Interviewer: What is the target?

Designer: A ChsH2 rubredoxin-like zinc ribbon domain-containing protein from Sphingomonadaceae, possibly just one domain of it. The site is a largely nonpolar patch of strands and loops.

Interviewer: The target sequence is: MTGGDALLQRCRTCGTALYPRREICSRCLSGDLADLDVAGIPATMIALTTLHITHEPSLRPLLPLRIGTAVLADGLKLIAYAAPAVATGDAVLLSVVADPDGMPVMIAAGRPIAATGLADALNEGEEG

The starting nanobody, numbered sequentially along its chain, is: EVQLVESGGGLVQAGGSLRLSCVASGILVRNSLLAWYRQPPGNERDWVATIEGDMLIYADSVKGRFTVSRDNAKNTLYLQMNSLEPEDTATYYCWDFWNQIWGQGTLVTVSS

Co-folded model of the target and the binder:
Amino acid sequence: MTGGDALLQRCRTCGTALYPRREICSRCLSGDLADLDVAGIPATMIALTTLHITHEPSLRPLLPLRIGTAVLADGLKLIAYAAPAVATGDAVLLSVVADPDGMPVMIAAGRPIAATGLADALNEGEEG
Amino acid sequence: EVQLVESGGGLVQAGGSLRLSCVASGILVRNSLLAWYRQPPGNERDWVATIEGDMLIYADSVKGRFTVSRDNAKNTLYLQMNSLEPEDTATYYCWDFWNQIWGQGTLVTVSS
Repeated sequence: MTGGDALLQRCRTCGTALYPRREICSRCLSGDLADLDVAGIPATMIALTTLHITHEPSLRPLLPLRIGTAVLADGLKLIAYAAPAVATGDAVLLSVVADPDGMPVMIAAGRPIAATGLADALNEGEEG
Repeated sequence: EVQLVESGGGLVQAGGSLRLSCVASGILVRNSLLAWYRQPPGNERDWVATIEGDMLIYADSVKGRFTVSRDNAKNTLYLQMNSLEPEDTATYYCWDFWNQIWGQGTLVTVSS
């Protein structure tokens, strides 16, 4: 689970985005799934909240953290951190980055995020 | 196999307009997550716009001036560029997110 595992998948048969990881496409039942670890998936932010505390020591330096629910074009809902400029109702682009423990997480921003880590991604998302 | 071919680039004066085309094969444009990027001379590729379904998202630097559209019958993605500025000079690429495929690019030069 070190740094290389993709959070998102795509069905190569029907094109459906998949999250969380699956063995079989939820739409067409194909087993032909590809990992995706790239930036730029459009979504709508439908809910946001601000975390001022966390039980996760590795996240404490990043507080306050904005996190919420994004919905993809096909209706799939994902949890994502949000760059500072993102507001509820915004059209955003989702990118996969690593949290401080190396776990894949989503970040929503007004642009695709090139940074590989969450802290850097939050800073990059301000440059829009 | 998936292939994207851009065209429509050229020399245009500031304030002018130009429409770029990206003809796709191996995918259906109507079902795809596609984007336009541009690479100014001597600089890195920079994101311009993304389209998937009814969702269209533009970089702040081009909002109000550029419009992305599709012609599903021709399997073609368009970038209509209006009110062009010298800073828009770049090689423009279309990109297919799902297959991770770039086109070869088309050069746009905006002169003052």

How do they meet?

Designer: The binder's CDR2 covers target Pro42 and Ala91 through Leu93, while CDR3 lies against target Leu36. All structures and binding outcomes here are computed, not measured.

Interviewer: The first round puts asparagine in place of Thr50 and tyrosine in place of Asn99. Is that a stronger binder?

Designer: No, it's predicted to be far weaker. Thr50 rests on target Pro42 and Leu93, while Asn99 has no stable contact. The variant has no reliable pose, but asparagine may be too polar for that spot.

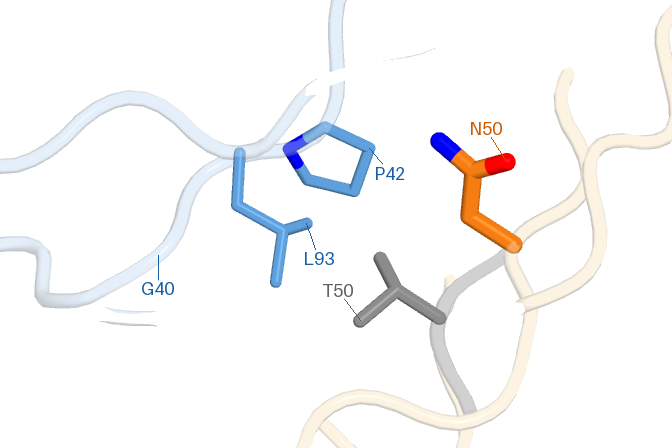
Asparagine in place of Thr50 near target Pro42 and Leu93, with the old side chain gray, the new orange and target residues blue. In every panel, a dashed line is a polar contact in that particular model; the text follows the consensus of the predictions, so the two can differ.

Interviewer: Aspartate in place of Met55, glutamate in place of Asn99: keep or toss?

Designer: Toss; predicted binding worsens sharply, with no trustworthy pose. Met55 covers target Pro42, Ala43 and Ala91, where burying a charge is probably costly.

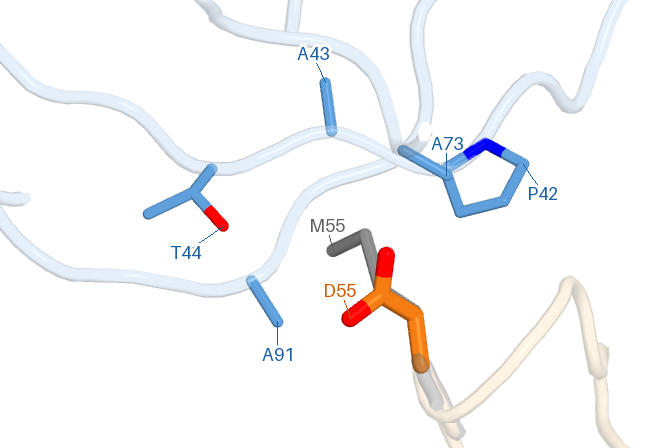
Aspartate in place of Met55, laid onto the earlier pose, near target Pro42, Ala43 and Ala91.

Interviewer: Are serine in place of Glu52 and methionine in place of Ile57 bad news?

Designer: Yes, predicted binding suffers. Both original residues touch target Pro42, and Ile57 also lies along target Ala91 through Leu93. Flexible methionine may fit less snugly, though the pose is too uncertain to tell.

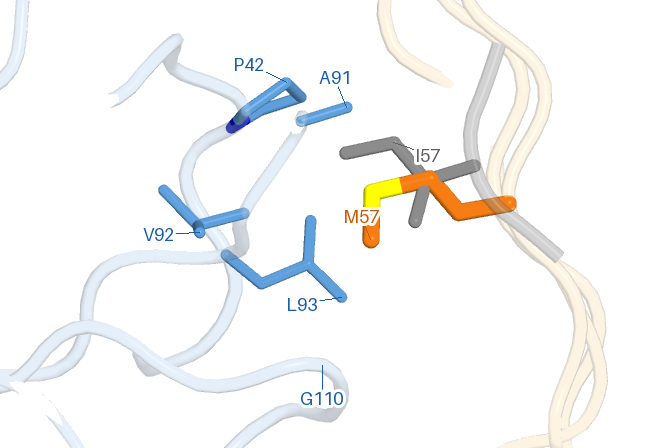
Methionine in place of Ile57 near target Pro42, Ala91, Val92 and Leu93.

Interviewer: Rate lysine in place of Thr50 with histidine in place of Phe97.

Designer: Negative for predicted affinity, most likely. The binder shifts pose. Lys50 forms salt bridges with target Glu56, Asp99 and Asp101, and His97 hydrogen-bonds to target Glu56 and Tyr81. These apparently don't make up for the lost nonpolar packing, including Phe97's on target Leu36 and Ile41.

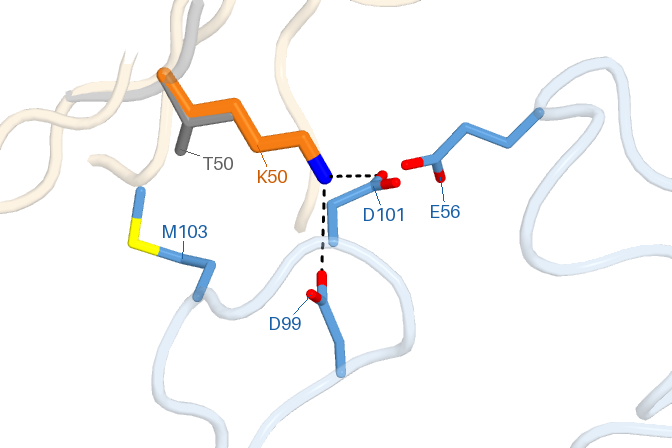
Lysine in place of Thr50, with the old binder laid onto the new pose, near target Glu56, Asp99 and Asp101.

Interviewer: How does histidine in place of Met55, plus tyrosine in place of Trp98, stack up against the working design?

Designer: Far behind in the prediction, with no dependable pose. Trp98 spans target Arg10, Ala17 and Leu36, and Met55 has nonpolar neighbours. Either more polar replacement could be responsible.

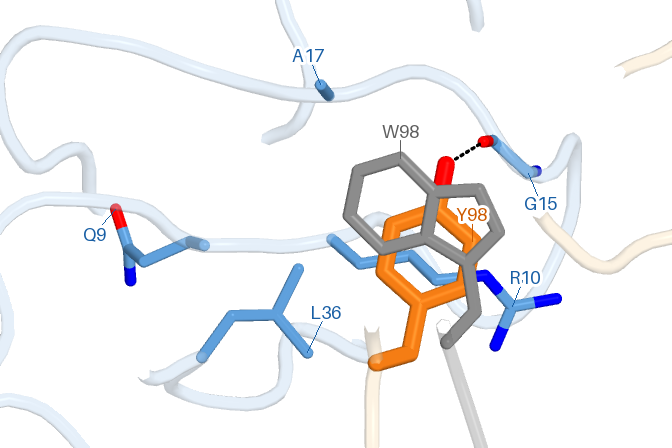
Tyrosine in place of Trp98 near target Arg10, Ala17 and Leu36.

Interviewer: Do tyrosine in place of Ile57 and arginine in place of Asn99 strengthen binding?

Designer: No, it's expected to be much weaker, and the placement is unclear. Tyrosine may be too bulky for Ile57's seat between target Pro42 and Leu93.

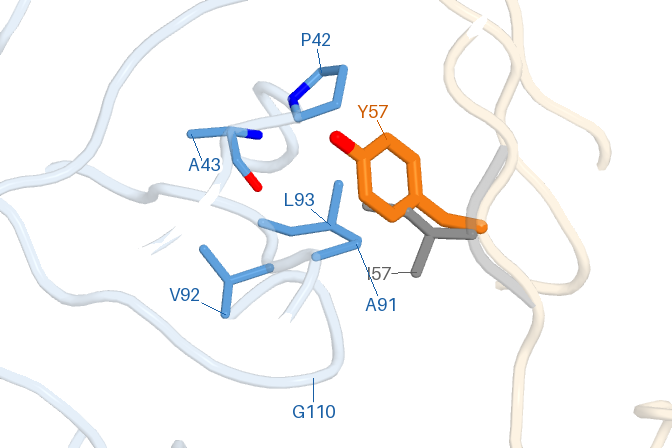
Tyrosine in place of Ile57, laid onto the earlier pose, near target Pro42, Ala91 and Leu93.

Interviewer: Tryptophan in place of Met55, again with tyrosine in place of Ile57: keep or toss?

Designer: Toss; computed binding falls steeply. Both original side chains meet target Pro42 and Ala91, which two large rings might crowd. No convincing pose emerges to check that.

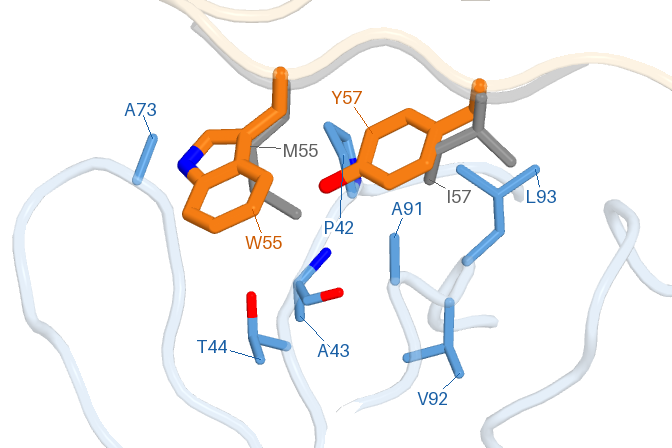
Tryptophan in place of Met55 and tyrosine in place of Ile57, laid onto the earlier pose, near target Pro42 and Ala91.

Interviewer: Is alanine in place of Leu33, with lysine in place of Phe97, bad news?

Designer: Yes, modelled binding suffers and the pose is unresolved. Leu33 in CDR1 and Phe97 in CDR3 both press on target Ile41. Shrinking one and charging the other probably strips away that nonpolar cover.

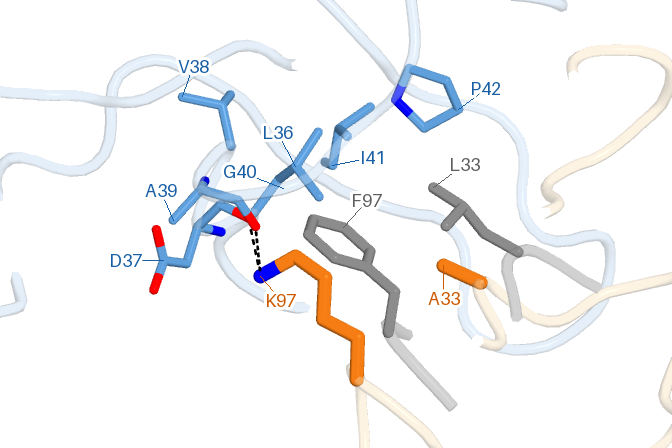
Alanine in place of Leu33 and lysine in place of Phe97 near target Leu36, Ile41 and Pro42.

Interviewer: How would you rate tyrosine in place of Glu52 with glutamine in place of Phe97?

Designer: Strongly positive for predicted affinity, so both enter the working design. Where Glu52 touches only target Pro42, Tyr52 packs against target Ile41, Pro42, Ala73 and Asp74, and hydrogen-bonds to Asp74 and the backbone of Gly15 and Ala17. Binder Met55 gains target Leu72 and Ala73. Gln97 gives up Phe97's packing and only grazes the target, so tyrosine looks the likelier contributor, though it isn't isolated.

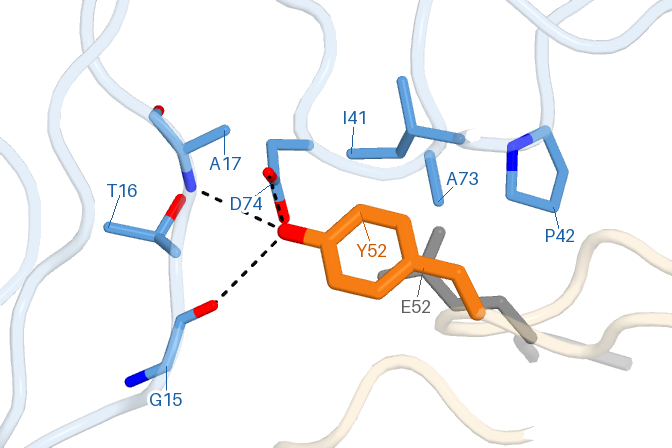
Tyrosine in place of Glu52 near target Gly15, Ala17, Ile41, Pro42 and Asp74.

Interviewer: Where do isoleucine in place of Leu56 and valine in place of Ile57 land against that working design?

Designer: Ahead of it in the prediction, and both carry forward. Position 56 just brushes target Ala91 either way. Val57 retains target Ala91 through Leu93 and trades Gly110 for Pro42, while binder Trp47 picks up Gly110. The shorter side chain may let the surfaces settle together.

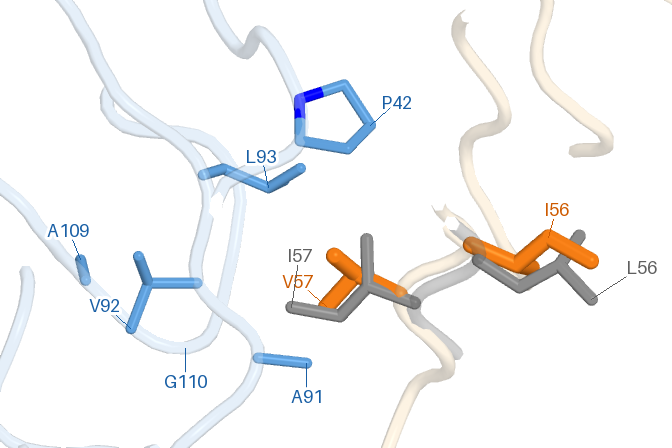
Isoleucine in place of Leu56 and valine in place of Ile57 near target Pro42, Ala91 and Leu93.

Interviewer: Do proline in place of Trp98 and glutamate in place of Asn99 make a stronger binder?

Designer: Yes, it's predicted to be stronger, and both stay. Pro98 loses tryptophan's hydrogen bond to the target's Asp37 backbone but still meets Arg10 and Leu36. Glu99 only skims target Arg12, and binder Asn31 gains a backbone hydrogen bond to target Arg10. Proline may stiffen CDR3, and glutamate may suit the nearby positive charges.

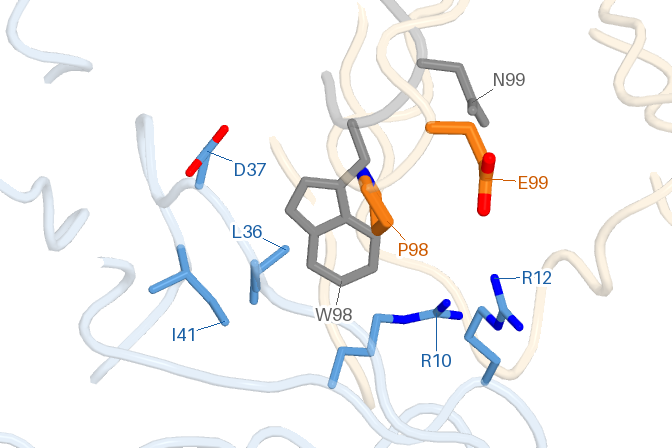
Proline in place of Trp98 and glutamate in place of Asn99 near target Arg10, Arg12 and Leu36.

Interviewer: Arginine in place of Leu33, phenylalanine in place of Tyr52: keep or toss?

Designer: Toss; predicted binding worsens greatly. Arg33 keeps target Ile41 and adds a hydrogen bond to the Asp37 backbone. But Phe52 retains only target Ile41 and Pro42, losing all of tyrosine's hydrogen bonds, and binder Asn31 loses its bonds too. The missing hydroxyl is a plausible cause.

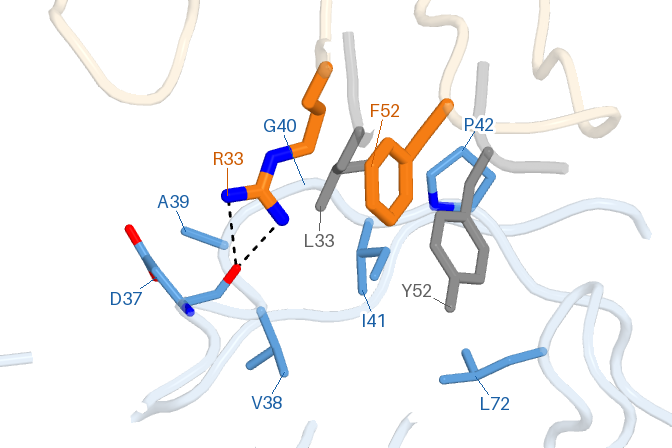
Arginine in place of Leu33 and phenylalanine in place of Tyr52 near target Asp37, Ile41 and Pro42.

Interviewer: Are leucine in place of Tyr52 and isoleucine in place of Val57 bad news?

Designer: Yes, predicted binding suffers badly. Leu52 reaches only target Pro42, and Asn31's hydrogen bonds vanish again. Ile57 adds target Val92, and binder Glu99 gains a salt bridge to target Arg10, apparently too little compensation.

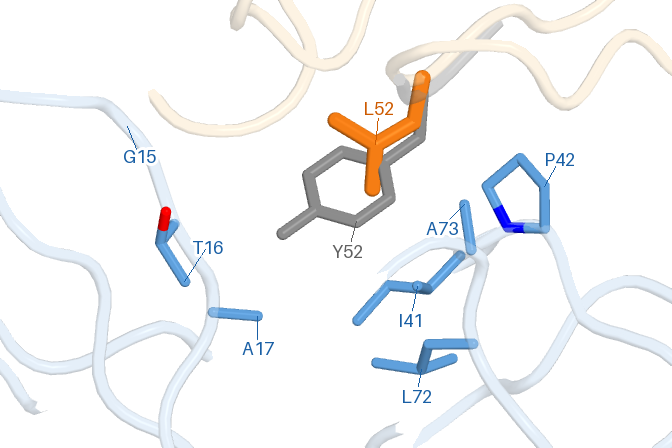
Leucine in place of Tyr52 near target Gly15, Ala17 and Pro42.

Interviewer: Rate histidine in place of Ser32, also with isoleucine in place of Val57.

Designer: Very negative for predicted affinity, most likely. His32 loses serine's faint touch on target Arg10, and Ile57 trades target Pro42 for Val92. The binder's Asn31 loses target Thr13 and Cys14, and its Tyr52 loses the bond to target Gly15. Either mutation might nudge the loops out of position.

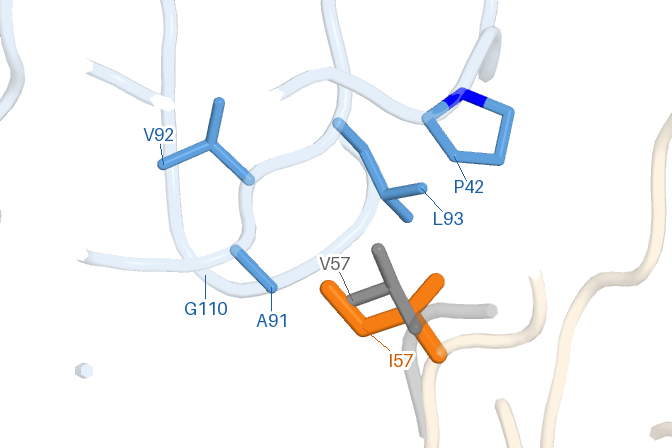
Isoleucine in place of Val57 near target Pro42, Ala91, Val92 and Leu93.

Interviewer: How does glutamate in place of Tyr52, with tryptophan in place of Pro98, compare with the working design?

Designer: Far behind, as modelled. Trp98 meets target Arg10 and Leu36 just as proline does, but Glu52 keeps only target Pro42, and binder Gln97 loses target Ala39. This again suggests that tyrosine anchors the interface.

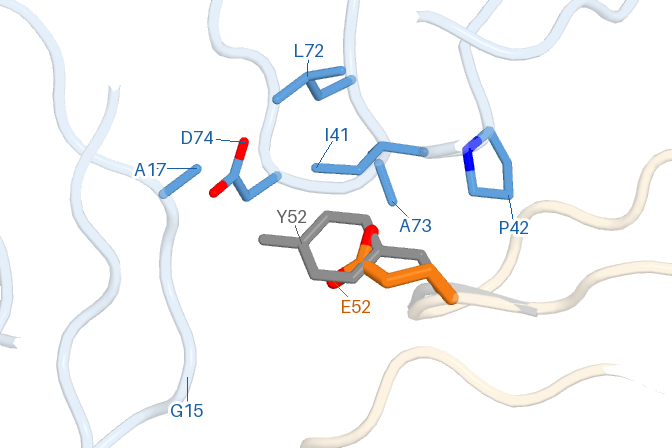
Glutamate in place of Tyr52 near target Gly15, Ala17, Pro42 and Asp74.

Interviewer: Is binding stronger with phenylalanine in place of Met55 and serine in place of Gln97?

Designer: No, it's predicted to be weaker. Phe55 keeps methionine's contacts with target Pro42, Ala43, Leu72 and Ala73. In the working design, Gln97 hydrogen-bonds to the target backbone at Ala39 and Gly40. Serine makes neither bond, probably because it is too short.

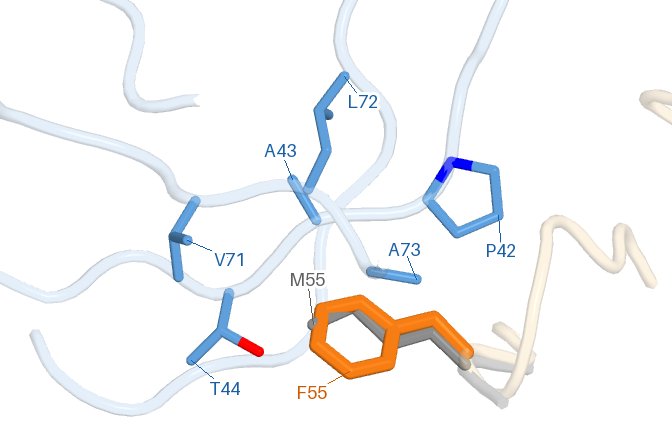
Phenylalanine in place of Met55 near target Pro42, Ala43, Leu72 and Ala73.

Interviewer: Which design is best overall?

Designer: The one from round eleven, carrying Tyr52, Ile56, Val57, Gln97, Pro98 and Glu99. It is predicted to bind far better than the start, with a confidently modelled interface.

Its sequence is: EVQLVESGGGLVQAGGSLRLSCVASGILVRNSLLAWYRQPPGNERDWVATIYGDMIVYADSVKGRFTVSRDNAKNTLYLQMNSLEPEDTATYYCWDQPEQIWGQGTLVTVSS

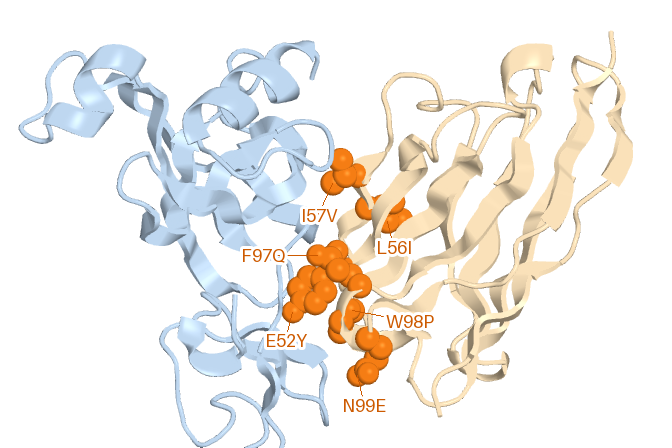
The whole final complex, with the target pale blue, the binder pale orange and side chains that differ from the start as orange spheres.

Interviewer: What does this target want from a binder?

Designer: The predictions favor nonpolar cover over target Ile41, Pro42 and Leu93, from the binder's Leu33, Trp47, Thr50, Met55 and a compact Val57. Around that, they favor hydrogen bonds to the target's backbone from binder Asn31, Gln97 and especially Tyr52, which offers both a ring and a hydroxyl. Proline at binder position 98 suffices against target Arg10 and Leu36.

Since mutations come in pairs, individual effects remain inferences. Still, on the binder, the predictions argue against replacing Tyr52, shortening Gln97, enlarging Val57, or putting charges at positions 50 and 55.